Side-chain replacements in a minibinder against a RelE/ParE family toxin

An arginine projects from one helix of the target, a type II toxin-antitoxin system RelE/ParE family toxin from Bacteroidota, and meets both an aromatic ring and a carboxylate of the starting binder. Beside it lies a largely nonpolar surface of valine, methionine, leucine and tryptophan. The binder, a 94-residue minibinder, covers this site with its first and fourth helices.

Target sequence: MVEIRWLKEALDDMKDIHGYIARDSKSYARRQVVQLTDKVQILKTRILIGKIVEEVSREDIREIVHGHYRIIYRIVNDKRVDVLFVHHGARDIHRRLKDV

Starting binder sequence: NNELLLFIIEFLIDEIKEKKKRRRKKGKKGGDEIVDKILKYLQERKKKLEKGRGKPTDGEKKEFRRLQREYAQQGDPDDETIEELLKAYMKLLD

Predicted complex (target, then binder):
Amino acid sequence: MVEIRWLKEALDDMKDIHGYIARDSKSYARRQVVQLTDKVQILKTRILIGKIVEEVSREDIREIVHGHYRIIYRIVNDKRVDVLFVHHGARDIHRRLKDV
Amino acid sequence: NNELLLFIIEFLIDEIKEKKKRRRKKGKKGGDEIVDKILKYLQERKKKLEKGRGKPTDGEKKEFRRLQREYAQQGDPDDETIEELLKAYMKLLD
Repeated sequence: MVEIRWLKEALDDMKDIHGYIARDSKSYARRQVVQLTDKVQILKTRILIGKIVEEVSREDIREIVHGHYRIIYRIVNDKRVDVLFVHHGARDIHRRLKDV
Repeated sequence: NNELLLFIIEFLIDEIKEKKKRRRKKGKKGGDEIVDKILKYLQERKKKLEKGRGKPTDGEKKEFRRLQREYAQQGDPDDETIEELLKAYMKLLD
């Protein structure tokens, strides 16, 4: 099975998402964190399931969408993916993509 | 990732504590034994993760799977969020 490594920025994003939503609903915030985490687990067996991030057009930089969130990951090799960040689709992503 | 596991475990602990509070508010006392066992297990795992000892043994994984199955057998329809968190935690252990 493929190893999934969550980079620090992606974990910080998950904490920010939880904190933002929890202002209105702690239950919904917890559910979103679970669903995002669960969505990523698909990559253990299907690393090509995400579509190429059009803003960078690299075959190794892909995304999975869940609700308003774009989960951006890099295919490091056939045994490892890195989750780079989890981005809210209403925000400008280009600054974050400059470093990939 | 010990940090992601810690993040998920804290959500599980909080949700389980809220379940106990809601059940006490409704006067329900049944089923607290399995909830307390899960809570104790998760609190011990949290301590190990905070010390950098994040990998459970095969025996600890088996015990958690047994607790998850016993929890699911209670059939409480209000526990959907807890069941999702338990499943997410199990997936991260693999």

All structures and outcomes here are computed, and none has been confirmed by experiment. Each round alters the parent, meaning the best design so far, and is judged against it.

(1) Binder Asn1 is changed to Val and Phe11 to His. Asn1 only grazes target Ile4, Arg5 and Trp6, whereas Phe11, in helix 1, rests against target His18, Arg30 and Val33. The variant is predicted to bind less tightly than the parent and is dropped. It cannot be placed reliably on the target. A polar ring may suit the surface around target Val33 poorly, but the two replacements are not separated.

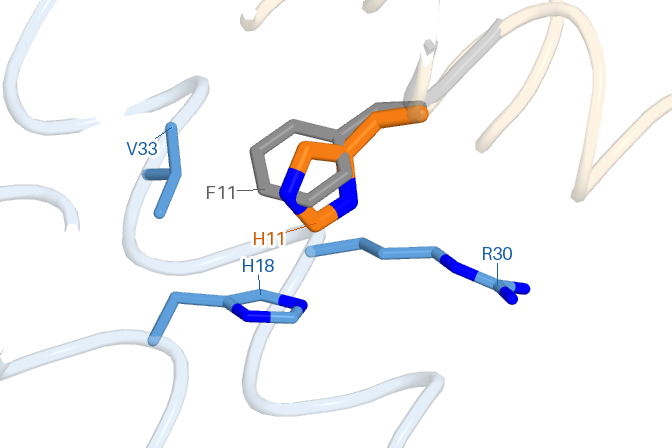
Binder Phe11 to His, laid onto the parent's pose beside target His18, Arg30 and Val33, with the old side chain gray, the new one orange and target residues blue. Dashes in these pictures mark polar contacts in a single prediction; the text follows the consensus of the predictions, so the two can differ.

(2) In helix 4, binder Leu85 is changed to Met and Leu92 to Tyr. Leu85 lies against target Val34, and Leu92 just reaches target Gln41. The predicted effect on binding is neutral, and the parent stays. Met85 makes only faint contact with Val34, while Tyr92 hydrogen bonds to target Thr37 and Gln41. The gain may offset the loss, or both may matter little.

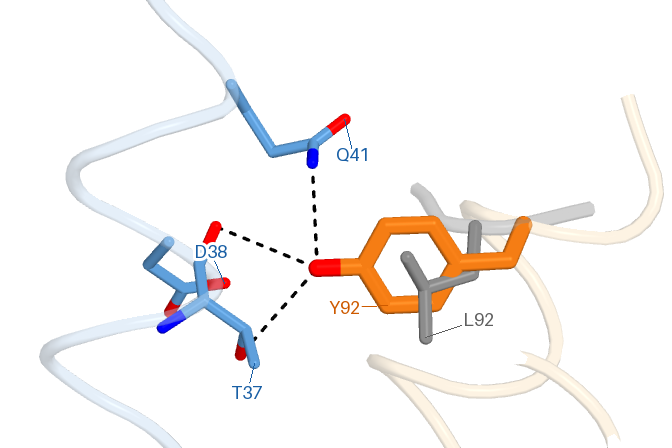
Binder Leu92 to Tyr, with target Thr37, Asp38 and Gln41.

(3) Binder Leu4 is changed to Arg and Leu85 to Met. Leu4, early in helix 1, contacts target Trp6 and Leu11, and Leu85 contacts target Val34. With these replacements, the modelled association seems to deteriorate, and neither is kept. No dependable binding geometry emerges. Since Met85 is tolerated in round 2, the likelier cause is the charge of Arg4 against a nonpolar patch.

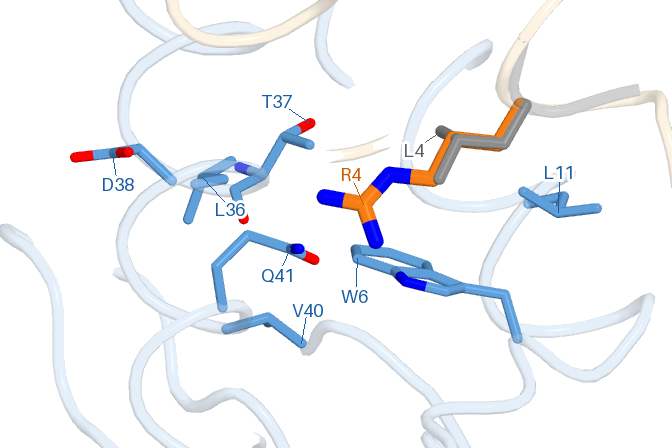
Binder Leu4 to Arg, laid onto the parent's pose, with target residues including Trp6, Leu11 and Thr37.

(4) Binder Asp14 is changed to Tyr and Thr81 to Asp. Asp14, in helix 1, brushes target Arg30, and Thr81, in a loop, brushes target Ser27 and Arg31. The upshot is a variant predicted to bind about the same, so the parent stands. Tyr14 finds no stable contact, while Asp81 hydrogen bonds to Ser27 and forms salt bridges with both arginines. Binder Arg22 also comes close to target Arg30, and that repulsion may cancel some of the attraction.

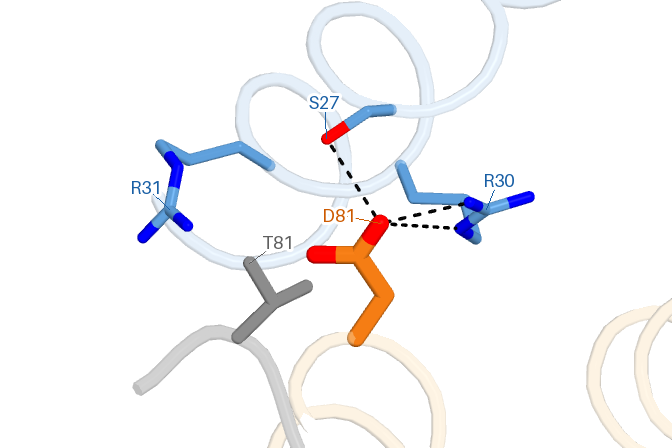
Binder Thr81 to Asp, with target Ser27, Arg30 and Arg31.

(5) Binder Ile8, a helix 1 residue in marginal contact with target Thr37, is changed to Asp. Carrying this replacement, the binder is expected to attach less firmly, and Ile8 is retained. The variant's position on the target is uncertain. A carboxylate here may be costly to shield from water, or may disturb the binder's own helix packing.

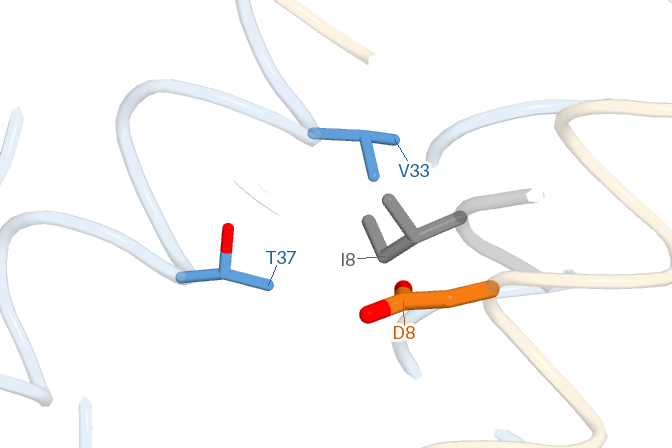
Binder Ile8 to Asp, with target Val33 and Thr37.

(6) Binder Leu4 is changed to Tyr and Glu60 to Gln. Leu4 sits on target Trp6 and Leu11, while Glu60, in helix 3, has no lasting target contact. By prediction, the variant should bind more tightly, and it becomes the parent with both replacements. Tyr4 lies against target Trp6 and Thr37, and Gln60 still has no partner. The broad, uncharged ring plausibly covers this patch better, although its contribution is not isolated.

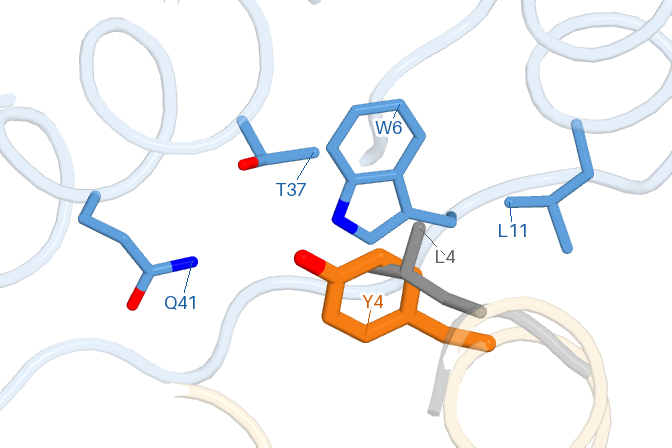
Binder Leu4 to Tyr, with target Trp6, Leu11, Thr37 and Gln41.

(7) Binder Phe11, which contacts target His18, Arg30 and Val33, is changed to Leu. The computed effect on binding is strongly favorable, and the replacement is carried forward. The leucine touches the same residues, but elsewhere binder Glu3 gains contact with target Leu11, and binder Tyr4 reaches target Met14 and hydrogen bonds to target Thr37. A smaller side chain that remains nonpolar probably lets helix 1 settle more closely.

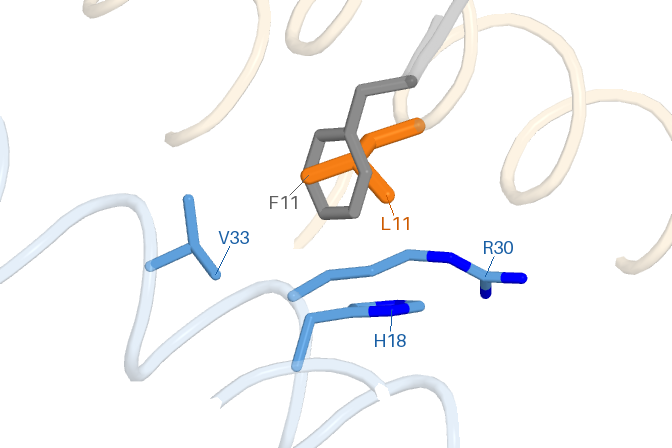
Binder Phe11 to Leu, with target His18, Arg30 and Val33.

(8) Binder Glu15, in helix 1, is changed to His. The glutamate hydrogen bonds to target Ser27 and lies along target Arg30, forming a salt bridge with it. With histidine, the modelled association seems to hold, and the parent is unchanged. His15 rests on Arg30 and hydrogen bonds to it, while binder Leu11 loses touch with that arginine. The salt bridge therefore appears replaceable.

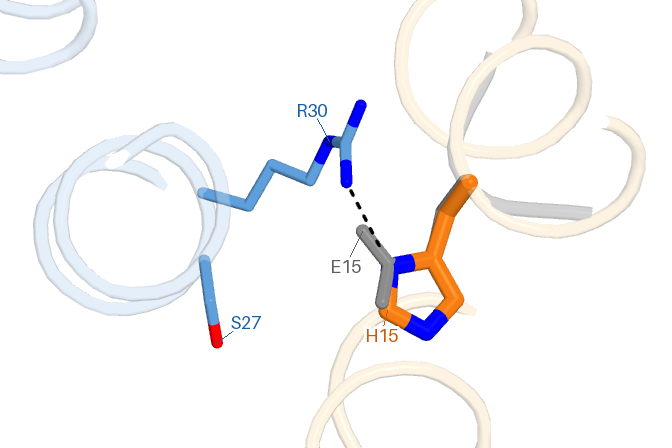
Binder Glu15 to His, with target Ser27 and Arg30.

(9) Binder Asp14 is changed to Glu and Leu92 to Glu. Asp14 skims target Arg30, and Leu92 in this parent leans on target Thr37. The result is far weaker predicted binding, and the pair is discarded. Glu14 still only skims Arg30, whereas Glu92 exchanges the Thr37 contact for a hydrogen bond to target Gln41. Binder Glu3 and Tyr4 lose the contacts gained in round 7. A charge at position 92 may unsettle the packing around Thr37, though this round alone cannot assign the loss.

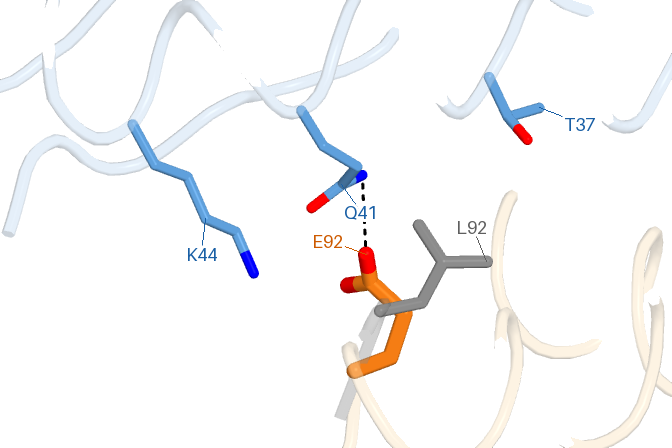
Binder Leu92 to Glu, with target Thr37, Gln41 and Lys44.

(10) Binder Leu85, now against target Arg30 and Val34, is changed to Ala. Carrying alanine, the binder is predicted to attach about as firmly, and Leu85 stays. Ala85 scarcely reaches Val34, which suggests that bulk here contributes little and agrees with the tolerance of methionine in round 2.

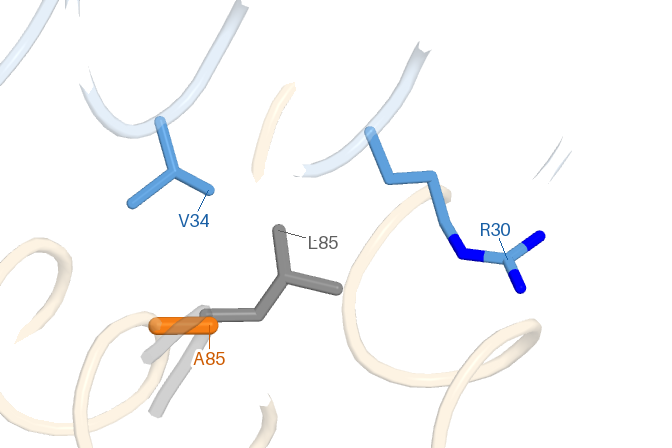
Binder Leu85 to Ala, with target Arg30 and Val34.

(11) Binder Tyr4 is changed to Gln and Phe7 to Met. Tyr4 covers target Trp6, Leu11 and Met14 and hydrogen bonds to Thr37, while Phe7, one helical turn along, covers target Leu11, Met14, Lys15 and Val33. The variant is expected to bind far less tightly than the parent and is set aside. It adopts no well-defined position on the target. Removing both rings probably strips much of the nonpolar interface, but the share of each is unknown.

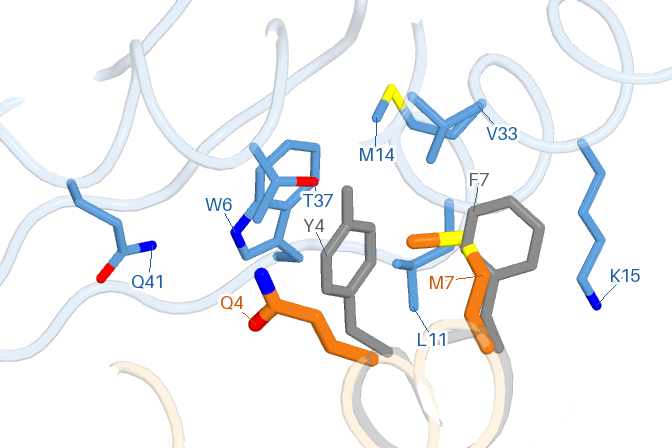
Binder Tyr4 to Gln and Phe7 to Met, with target residues including Trp6, Leu11, Met14, Lys15, Val33 and Thr37.

(12) Binder Glu3 is changed to Ala and binder Leu11 to Asp. Glu3 touches the target's own Leu11, and the binder's leucine touches target His18, Arg30 and Val33. The predicted effect on binding is unfavorable, and the parent stands. Ala3 keeps only a trace of the earlier contact. Asp11 hydrogen bonds to His18 and forms a salt bridge with Arg30 but leaves Val33, and binder Thr81 parts from target Arg31. The polar bonds may not repay the lost nonpolar packing, although Ala3 could also contribute.

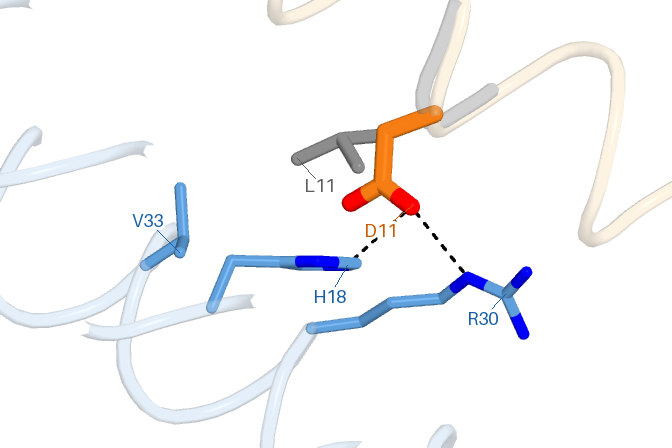
Binder Leu11 to Asp, with target His18, Arg30 and Val33.

(13) Binder Thr81, the loop residue against target Arg31, is changed to Gln. With glutamine, the computed association appears to hold steady, and Thr81 is retained. Gln81 instead contacts target Ser27 and hydrogen bonds to it, while binder Leu11 loses contact with target Arg30. As in round 4, the loop seems able to trade polar partners with little consequence.

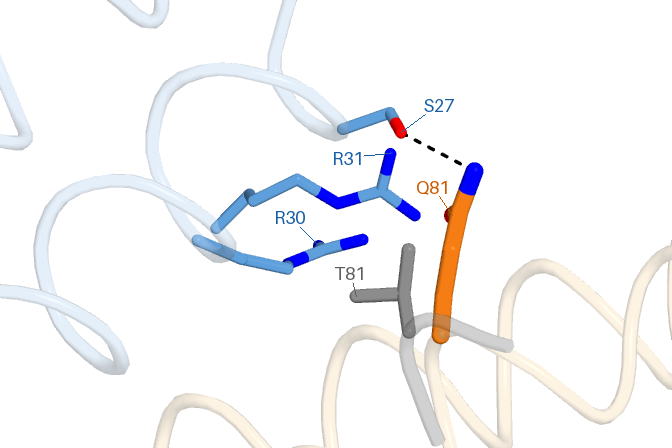
Binder Thr81 to Gln, with target Ser27, Arg30 and Arg31.

(14) Binder Phe7, which spans target Leu11, Met14, Lys15 and Val33, is changed to Trp. On balance, the variant is predicted to bind about the same, and it is not adopted. Trp7 keeps those neighbors and adds target His18. Binder Glu84 gains contact with target Val34, while binder Glu3 loses target Leu11. The site apparently accepts either aromatic side chain without rewarding the larger one.

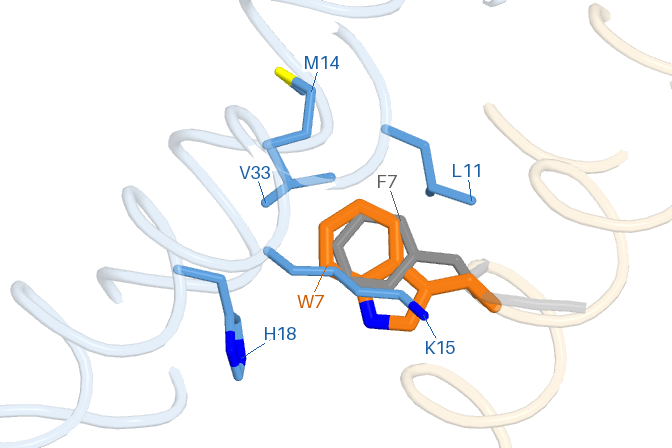
Binder Phe7 to Trp, with target Leu11, Met14, Lys15, His18 and Val33.

(15) In helix 1, binder Asp14 is changed to Glu and Arg24 to Glu. Asp14 grazes target Arg30, and Arg24 has no consistent target contact. Carrying both replacements, the binder is expected to attach with similar firmness, so neither is kept. The longer Glu14 forms a salt bridge with Arg30, and Glu24 remains without a partner. Competition from water may leave the new ion pair with little net value.

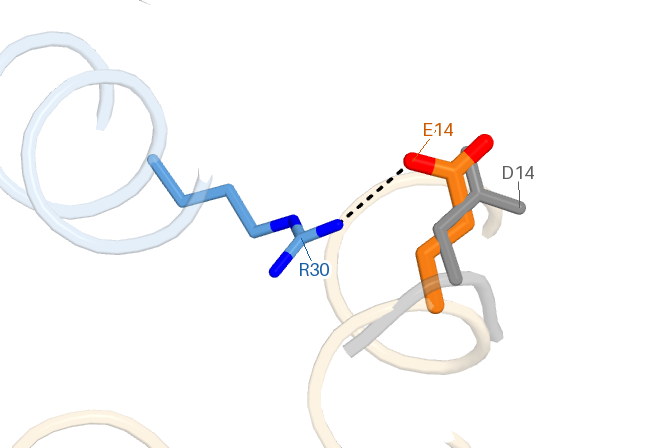
Binder Asp14 to Glu, with target Arg30.

(16) Binder Asp94, the C-terminal residue, is changed to Asn. It lightly touches target Met1 and Lys44. By prediction, the variant should bind about as well as the parent, which stays. Asn94 makes the same faint contacts, so the side-chain charge at this chain end seems unimportant.

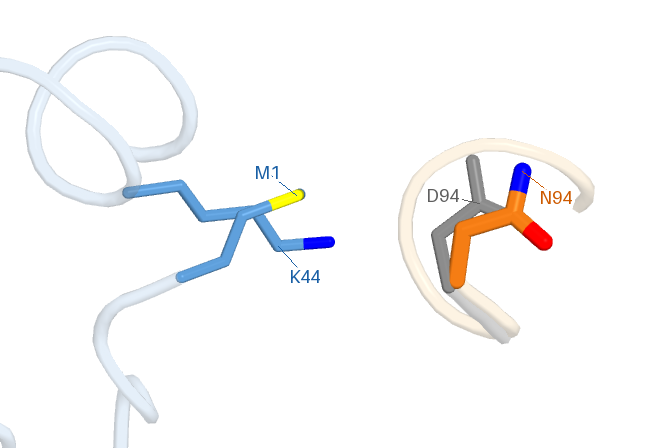
Binder Asp94 to Asn, with target Met1 and Lys44.

(17) Binder Glu15, with its hydrogen bond to target Ser27 and salt bridge to target Arg30, is changed to Ala. The predicted effect on binding is strongly favorable, and the variant becomes the parent. Ala15 gives up both polar bonds but still lies against Arg30. That arginine gains contact with binder Thr81 and loses binder Leu11. Binder Glu84 meets target Val34, and binder Lys91 adds a backbone hydrogen bond to target Gln41. Because histidine also removes the negative charge yet brings no gain, small size is the likelier explanation, perhaps allowing the loop and helix 4 to draw closer.

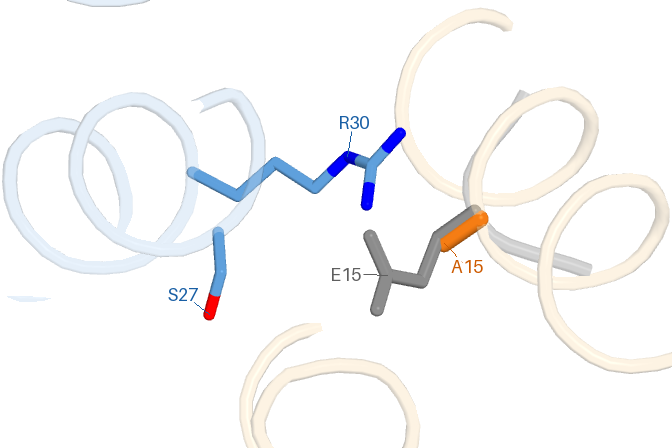
Binder Glu15 to Ala, with target Ser27 and Arg30.

(18) Binder Asp14, still at the fringe of target Arg30, is changed to Glu. With this replacement alone, the modelled association seems to hold, and Asp14 is retained. Glu14 forms a salt bridge with Arg30, again without evident benefit. Its neutrality here and in round 15 points to Leu92 to Glu as the probable cause of the loss in round 9.

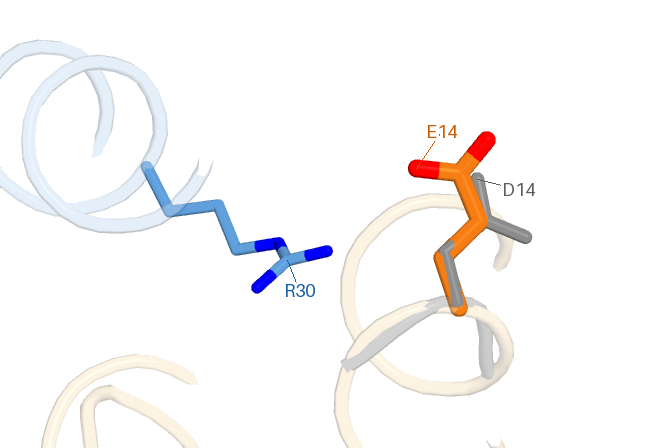
Binder Asp14 to Glu, beside target Arg30.

The best design overall is that of round 17, which carries Leu4 to Tyr, Phe11 to Leu, Glu15 to Ala and Glu60 to Gln. It is predicted to bind far better than the starting design, and its interface is modelled with confidence.

Final binder sequence: NNEYLLFIIELLIDAIKEKKKRRRKKGKKGGDEIVDKILKYLQERKKKLEKGRGKPTDGQKKEFRRLQREYAQQGDPDDETIEELLKAYMKLLD

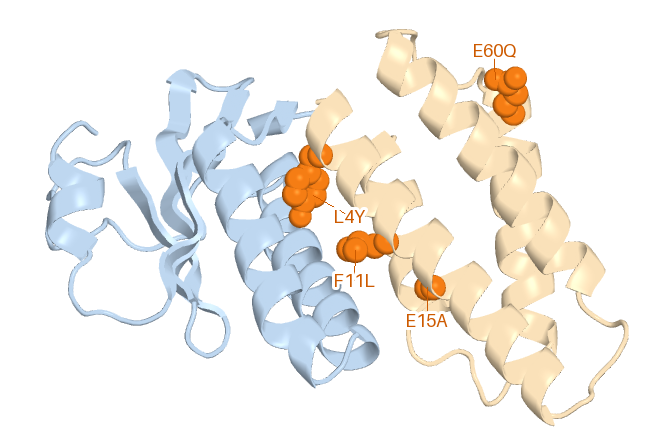
The whole final complex, with the target pale blue, the binder pale orange and the side chains that differ from the start as orange spheres.

The predictions favor a binder that presents a largely nonpolar face on helix 1, graded from large side chains to small. Binder position 4 suits tyrosine, over target Trp6, Leu11, Met14 and Thr37, and position 7 suits phenylalanine or tryptophan, over target Met14, Lys15 and Val33. Position 11 does best with leucine against target His18 and Val33, and position 15 with alanine beside target Arg30. On helix 4, binder position 92 accepts leucine or tyrosine near target Thr37. Binder Lys91 pairs with target Asp38, although its importance is untested.

The predictions disfavor aspartate at binder position 8 and, on the evidence of paired replacements, arginine or glutamine at 4, histidine or aspartate at 11, and glutamate at 92. Positions 14, 81, 85 and 94 appear permissive. No variant that adds a salt bridge to target Arg30 improves predicted binding, and the large gains near that arginine both come from smaller, nonpolar side chains.